Q: The target is acyl-coenzyme A thioesterase 13 from Tetranychidae.
Target sequence: MSTPVLSVIRTLMKKRIERDNFDKILEKVVITNAGQGKLTAEMIVGQEHSNRSQNIHGGLIATLIDVLSTLALASTDVESSPDLNNFTESASASVQLNVTYIRPVSVGQTLLIECNTLNRGRTMAYLSVDLFNKNDGKLIARGSHTKILFTKTHSE
Starting minibinder: DDDDDSENARALRAYLADPAARLQLLVSVASVLKSHLERQSARAAASGAPLLTDEELYRRVLRIIEDDFEEVNPGPLTPEEIAAIRRQFE

In silico complex, binder last:
């Protein structure tokens, strides 16, 4: 089921994938829920996502954390927007991305990705992400992401 | 709703609890803010405004960090943290 916020977030994701060759590696991500600074997504791990051991590449896990937590944050902007048809993301910069790798996930298995906005201040946003193997429910990685917002206060 | 906010606050305090990680974050934030404000100052100078001095940049960056940090309640910046931030402007 798609809400208006989820639809906008899915459109933002689609635009990222269409614009940037690097982000195209995320084309198989399915965002299943978004709103109130939270986002849930799933992805089946394919060969294109794997390292030499046939497990998801650690760099891709970091990319998922970066991109999807940013979209989770964007859901708060979408919810406060007067015009959802012309919504654009605010400028921001990543300051810190931390990843703790706990378990591997093999090609053919499904990632479950849960993003949360811990706090959004005037200038700084603090985000967290947990990744699970959907097949057995086990935690595979945990991320934190700190961003600086260049929007309403500073104009970019 | 109340439980979600309390859990988020607890998670954030845990995230910022390690002094070394907190210091590294503050230095990185200061560097990014400095670069951003330098670009804004340069654009304003192209329209006739004076460039911000290093001291003015430092004070604006420190104020931004202090204001946002107070909101997340991990405690005030320590003298070591302030000194590390100031070193970004020297």
């Amino acid at each position: 089921m798609s809400t208006p916020v989820l639809s906008v977030i899915r459109t933002l994701m689609k635009k990222r994938i269409e614009r940037d060759n690097f982000d195209k590696i995320l084309e198989k991500v399915v965002i299943t829920n978004a709103g109130q600074g939270k986002l849930t997504a799933e992805m089946i791990v394919g060969q294109e996502h794997s390292n030499r051991s046939q497990n998801i590449h650690g760099g891709l896990i970091a990319t998922l954390i970066d991109v999807l937590s940013t979209l989770a944050l964007a859901s708060t902007d979408v919810e406060s927007s007067p015009d959802l048809n012309n919504f654009t993301e605010s400028a921001s910069a990543s300051v810190q991305l931390n990843v703790t790798y706990i378990r591997p996930v093999s090609v053919g298995q499904t990632l479950l990705i849960e993003c949360n906005t811990l706090n959004r201040g005037r200038t700084m946003a603090y985000l967290s992400v947990d990744l699970f193997n959907k097949n057995d429910g086990k935690l595979i990685a945990r991320g934190s992401h700190t961003k600086i917002l260049f929007t309403k206060t500073h104009s970019e | 709703d109340d439980d979600d906010d309390s859990e988020n606050a607890r998670a954030l305090r845990a995230y910022l609890a390690d002094p070394a990680a907190r210091l590294q974050l503050l230095v990185s934030v200061a560097s990014v803010l400095k670069s951003h404000l330098e670009r804004q100052s340069a654009r304003a100078a192209a329209s006739g405004a004076p460039l911000l001095t290093d001291e003015e940049l430092y004070r604006r960056v420190l104020r931004i960090i202090e204001d946002d940090f107070e909101e997340v309640n991990p405690g005030p910046l320590t003298p070591e943290e302030i000194a590390a931030i100031r070193r970004q402007f020297e």

A: All structures and binding outcomes here are computed predictions rather than measurements.

Q: What does S28G do to the binder?

A: It is predicted to improve binding and becomes the incumbent. Position 28, in helix 2, only grazes the target's Val95 as either serine or glycine. Removing a hydroxyl beside a hydrophobic residue may help, but the contacts show no clear cause.

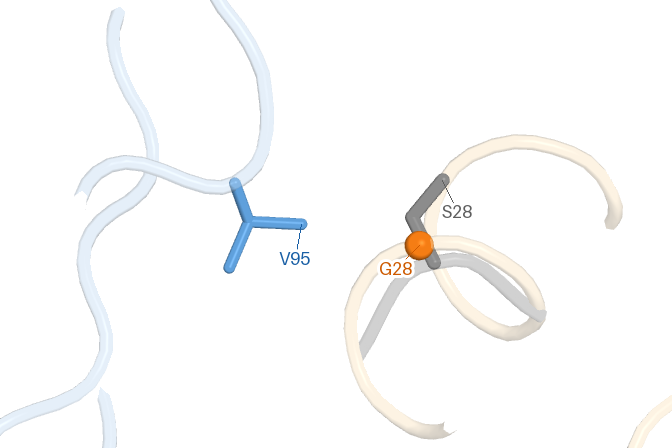
S28G near the target's Val95, with the old side chain gray, the new one orange and target residues blue. Throughout, dashed lines are the polar contacts of just the one model drawn; only those that persist from model to model count as bonds in the text.

Q: And A9M+A21Q?

A: The pair is expected to enhance affinity and is carried forward. In helix 1, Ala9 has no steady contact, whereas the longer Met9 reaches the target's Asn119. Position 21, in helix 2, just brushes the target's Gln96 either way. The binder's Leu12 replaces Ala11 against the target's Leu118, while its Tyr15 loses a hydrogen bond to Thr146. Neither mutation can be credited separately.

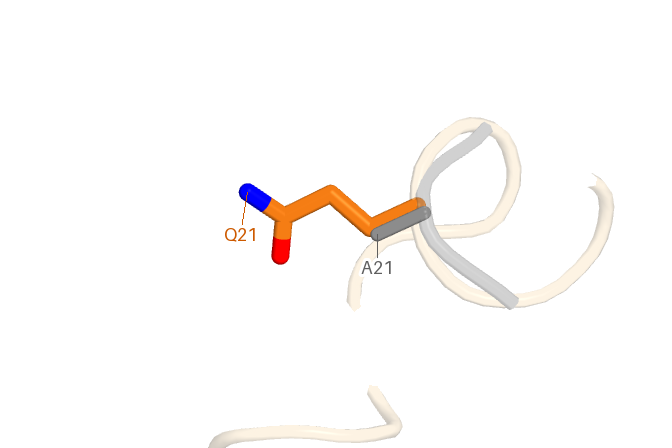
A21Q, with no target residue close enough to draw.

Q: How does Y15L+L33V fare?

A: It is predicted to be harmless but no better, so the incumbent stays. In helix 1, Leu15 trades tyrosine's hydrogen bonds to the target's Gln96 and Asn98 for contact with Ser144. In helix 2, Val33 meets the target's Ile148 as leucine does. Those hydrogen bonds appear dispensable.

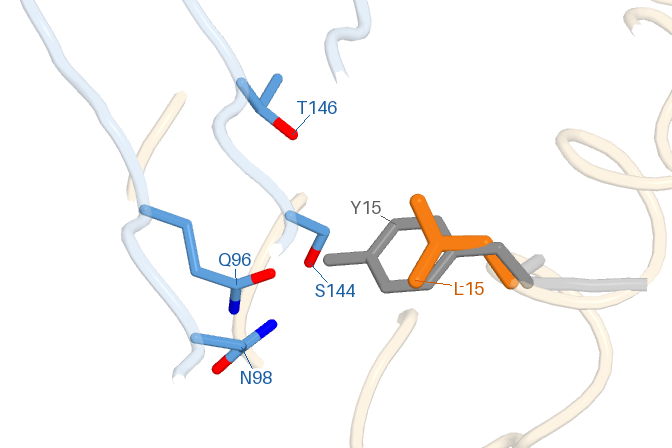
Y15L with the target's Gln96, Asn98, Ser144 and Thr146.

Q: What about Y15M+E90Q?

A: This candidate is predicted to be helpful and becomes the incumbent. Met15 gives up the same hydrogen bonds and rests against the target's Tyr126, where a flexible, sulfur-containing chain may suit the aromatic ring. The binder's terminal residue 90 has no steady contact before or after, though removing its side-chain charge could contribute.

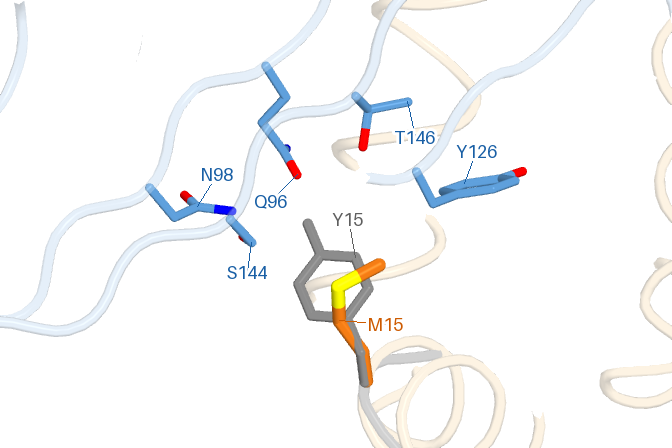
Y15M with the target's Gln96, Asn98, Tyr126, Ser144 and Thr146.

Q: What happens with V32L+D68N?

A: It is predicted to impair binding severely and is dropped. In the incumbent, Val32 in helix 2 sits against the target's Val95 and Ile148, while Asp68 in helix 3 touches Met124 and Tyr126 and hydrogen-bonds to the latter. The candidate has no reliable modelled arrangement, so extra bulk at 32 and lost charge at 68 are only possible causes.

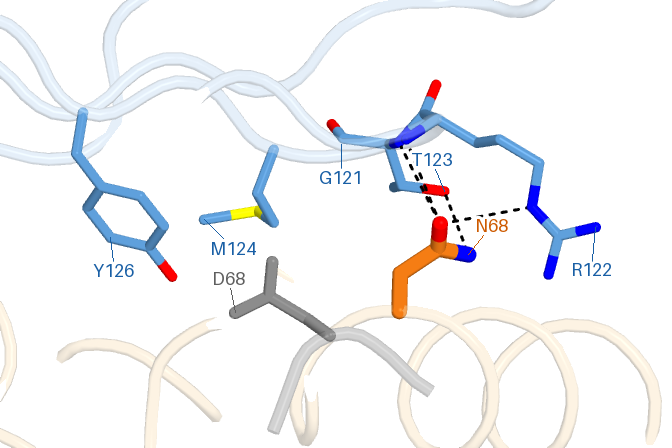
D68N with the target's Gly121, Arg122, Thr123, Met124 and Tyr126.

Q: And A20P?

A: Predicted binding is essentially unchanged, and Ala20 stays. Neither residue at this helix 2 position steadily touches the target. The binder's Glu71 gains a hydrogen bond to the target's Asn119, with no evident benefit.

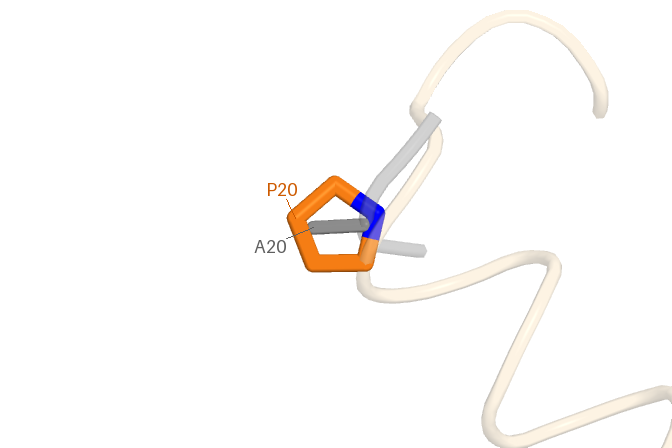
A20P, with no target residue near enough to show.

Q: What does L33Y do?

A: It is expected to reduce affinity, so Leu33 remains. Tyrosine keeps the contact with the target's Ile148 and adds Phe150, while the binder's Asp67 gains a salt bridge to the target's Arg122. These gains don't explain the decline. Since valine is tolerated in an earlier pair, the site may prefer a smaller aliphatic side chain.

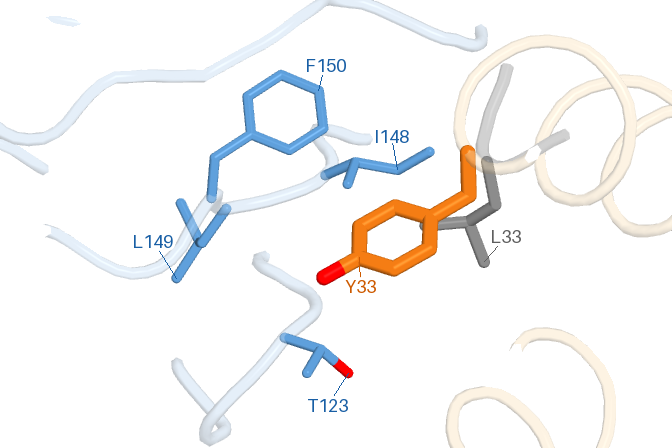
L33Y with the target's Thr123, Ile148, Leu149 and Phe150.

Q: How about L12Q?

A: A large drop in affinity is predicted, and the incumbent holds. Leu12, in helix 1, nestles against the target's Leu118, Asn119 and Tyr126; glutamine keeps only Tyr126. The binder shifts, losing hydrogen bonds from its Asn8 to Asn116 and its Asp68 to Tyr126. Its Asp4 gains a salt bridge to the target's Arg142 but approaches the like-charged Glu114 and Asp130. A polar amide probably cannot replace leucine's hydrophobic fit.

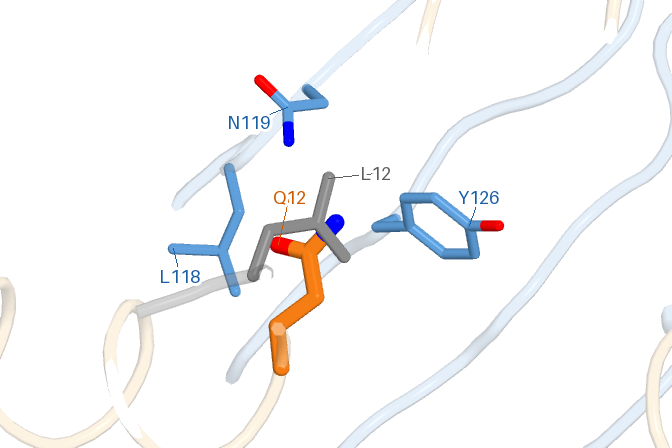
L12Q with the target's Leu118, Asn119 and Tyr126.

Q: And V29H+D68A?

A: Together they are predicted to be very harmful and are not kept. Val29, in helix 2, contacts the target's Val95 and Met124; the larger, more polar histidine swaps Val95 for Ile148. Ala68 still touches Met124 but loses Tyr126, having no side-chain group for hydrogen bonding. Either change could be responsible.

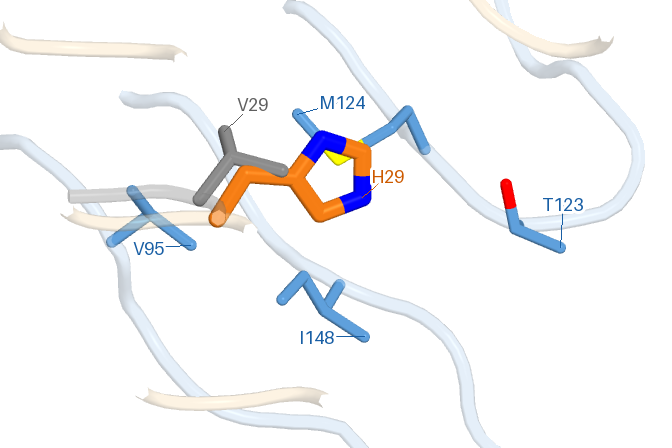
V29H with the target's Val95, Thr123, Met124 and Ile148.

Q: What comes of M9N+D68V?

A: Expected affinity falls sharply, leaving the incumbent in place. The binder docks differently: Asn9 hydrogen-bonds to the target's Thr123 instead of lying against Asn119, and Val68 leaves Met124 and Tyr126 for Phe150. Every replacement of Asp68 accompanies a steep decline, suggesting its carboxylate matters, though none comes alone.

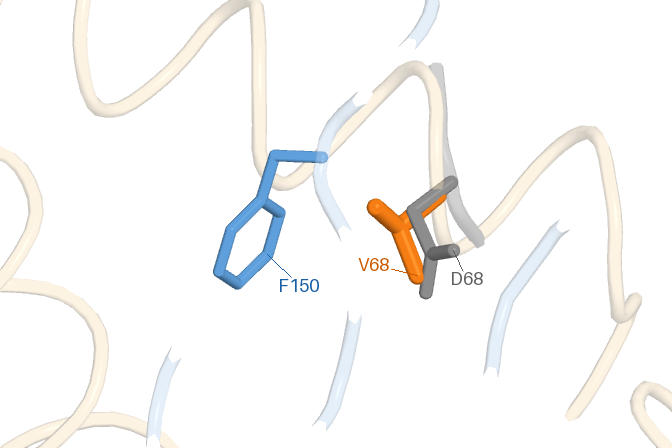
D68V near the target's Phe150, with the old binder laid onto the new pose.

Q: What about M15Y+D54K?

A: This pair is predicted to impair binding greatly and is set aside. Tyr15 regains its hydrogen bonds to the target's Gln96 and Asn98 but forfeits methionine's contact with Tyr126. Position 54, in helix 3, has no steady target contact either way. Earlier incumbents carry Tyr15, so the charge reversal may share the blame, perhaps by unsettling the binder itself.

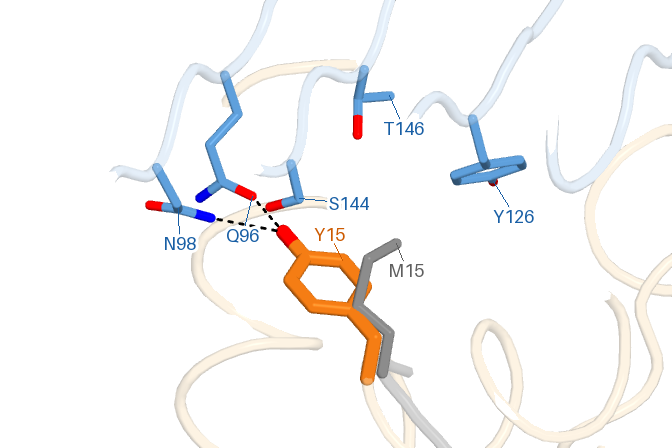
M15Y with the target's Gln96, Asn98, Tyr126, Ser144 and Thr146.

Q: And L16M?

A: It is predicted to be harmful, so Leu16 stays. Both side chains in helix 1 only skim the target's Tyr126. Elsewhere, the binder's Leu33 loses Ile148 and its Asp68 loses Met124 and the Tyr126 hydrogen bond, despite new contacts with the target's Thr123, His154 and Ser155. Leucine may help hold the binder's helices in position.

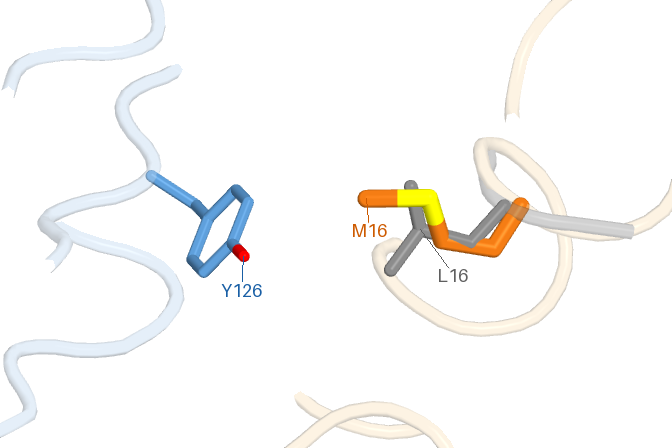
L16M beside the target's Tyr126.

Q: How does L12F+Q21M fare?

A: It is expected to reduce affinity substantially and is discarded. Phe12 retains the target's Tyr126 but loses Leu118 and Asn119, and Met21 loses glutamine's faint touch on Gln96. The binder shifts: its Asn8 leaves the target's Asn116 for Ser128 and Asp130, its Glu7 pairs with Arg142, and its Asp68 loses Tyr126. The resemblance to L12Q suggests that position 12 needs leucine's shape as well as its hydrophobicity, although Met21 may contribute.

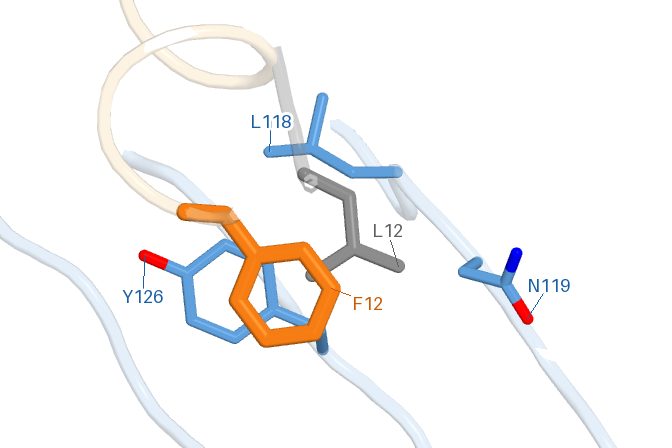
L12F with the target's Leu118, Asn119 and Tyr126.

Q: What does V29A+I64M do?

A: It is predicted to be neutral, and the incumbent stands. Ala29 only brushes the target's Val95, Met124 and Ile148, while Met64 in helix 3 meets Thr123 as isoleucine does. New contacts may compensate: the binder's Val32 reaches Phe150, its Leu33 reaches Thr123, and its Asp68 hydrogen-bonds to the backbone of Met124 while packing less against Tyr126.

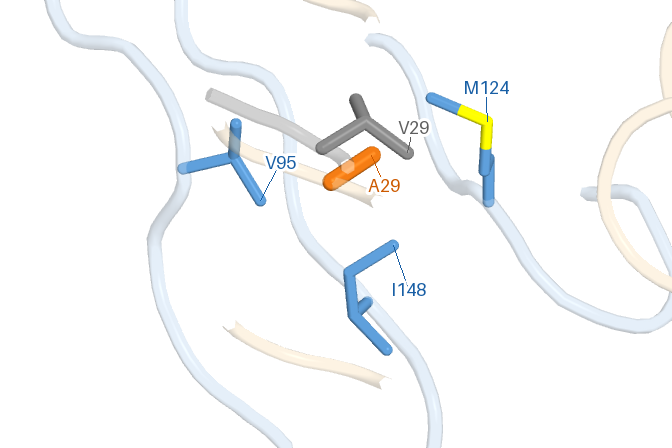
V29A with the target's Val95, Met124 and Ile148.

Q: And N8V?

A: Binding is predicted to suffer badly, so Asn8 is retained. From helix 1, it hydrogen-bonds to the target's Asn116 and the backbone of Thr117, and touches Leu118. Valine keeps only Leu118. The binder's Leu12 also loses Asn119, and its Asp68 turns from Met124 and Tyr126 to Thr123. The amide probably fixes helix 1 along this target strand.

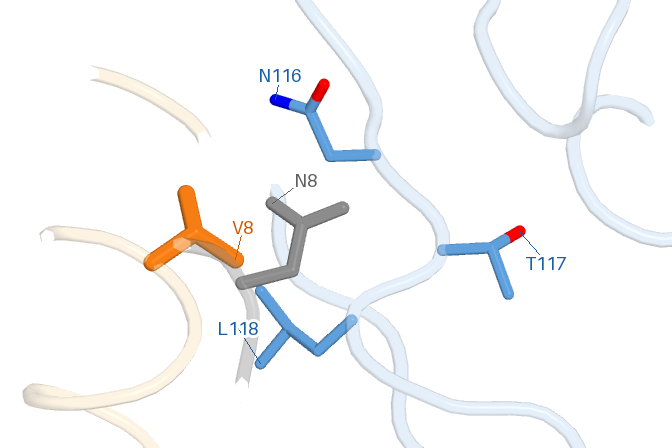
N8V with the target's Asn116, Thr117 and Leu118.

Q: Which design is best overall?

A: The incumbent, carrying A9M+Y15M+A21Q+S28G+E90Q, is predicted to bind far better than the start, with a confidently modelled interface.
Final sequence: DDDDDSENMRALRAMLADPAQRLQLLVGVASVLKSHLERQSARAAASGAPLLTDEELYRRVLRIIEDDFEEVNPGPLTPEEIAAIRRQFQ

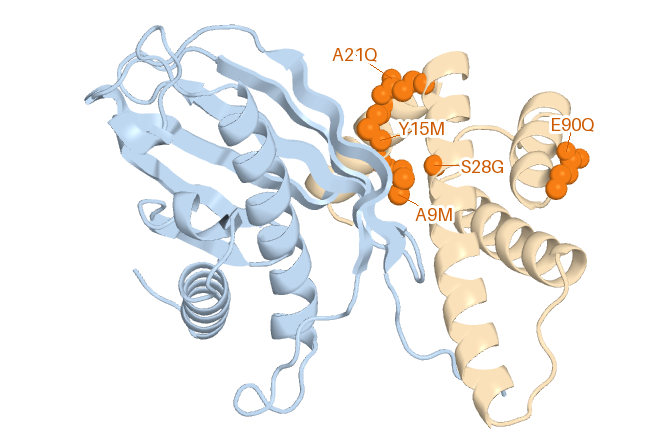
The final complex, with the target pale blue, the binder pale orange and side chains differing from the start as orange spheres.

Q: What does this target want from a binder?

A: In helix 1, the predictions favor an amide at 8 for the target's Asn116 and Thr117, and leucine at 12 for Leu118, Asn119 and Tyr126. Leu16 appears to play a supporting role. Methionines at 9 and 15 look useful, though each arrives with another mutation.

In helix 2, they favor glycine at 28 and modest aliphatic side chains at 29, 32 and 33 against the target's Val95, Met124 and Ile148. The binder's Leu25, against Gln96 and Thr146, and His36, against Phe150, extend the interface but are untested. Helix 3 appears to need aspartate at 68 for the target's Tyr126, and accepts isoleucine or methionine at 64 beside Thr123.

The predictions argue against glutamine at 12, valine at 8, methionine at 16 and tyrosine at 33. On evidence from paired mutations, they also discourage enlarging 12, 29 or 32, reversing the charge at 54 and replacing Asp68.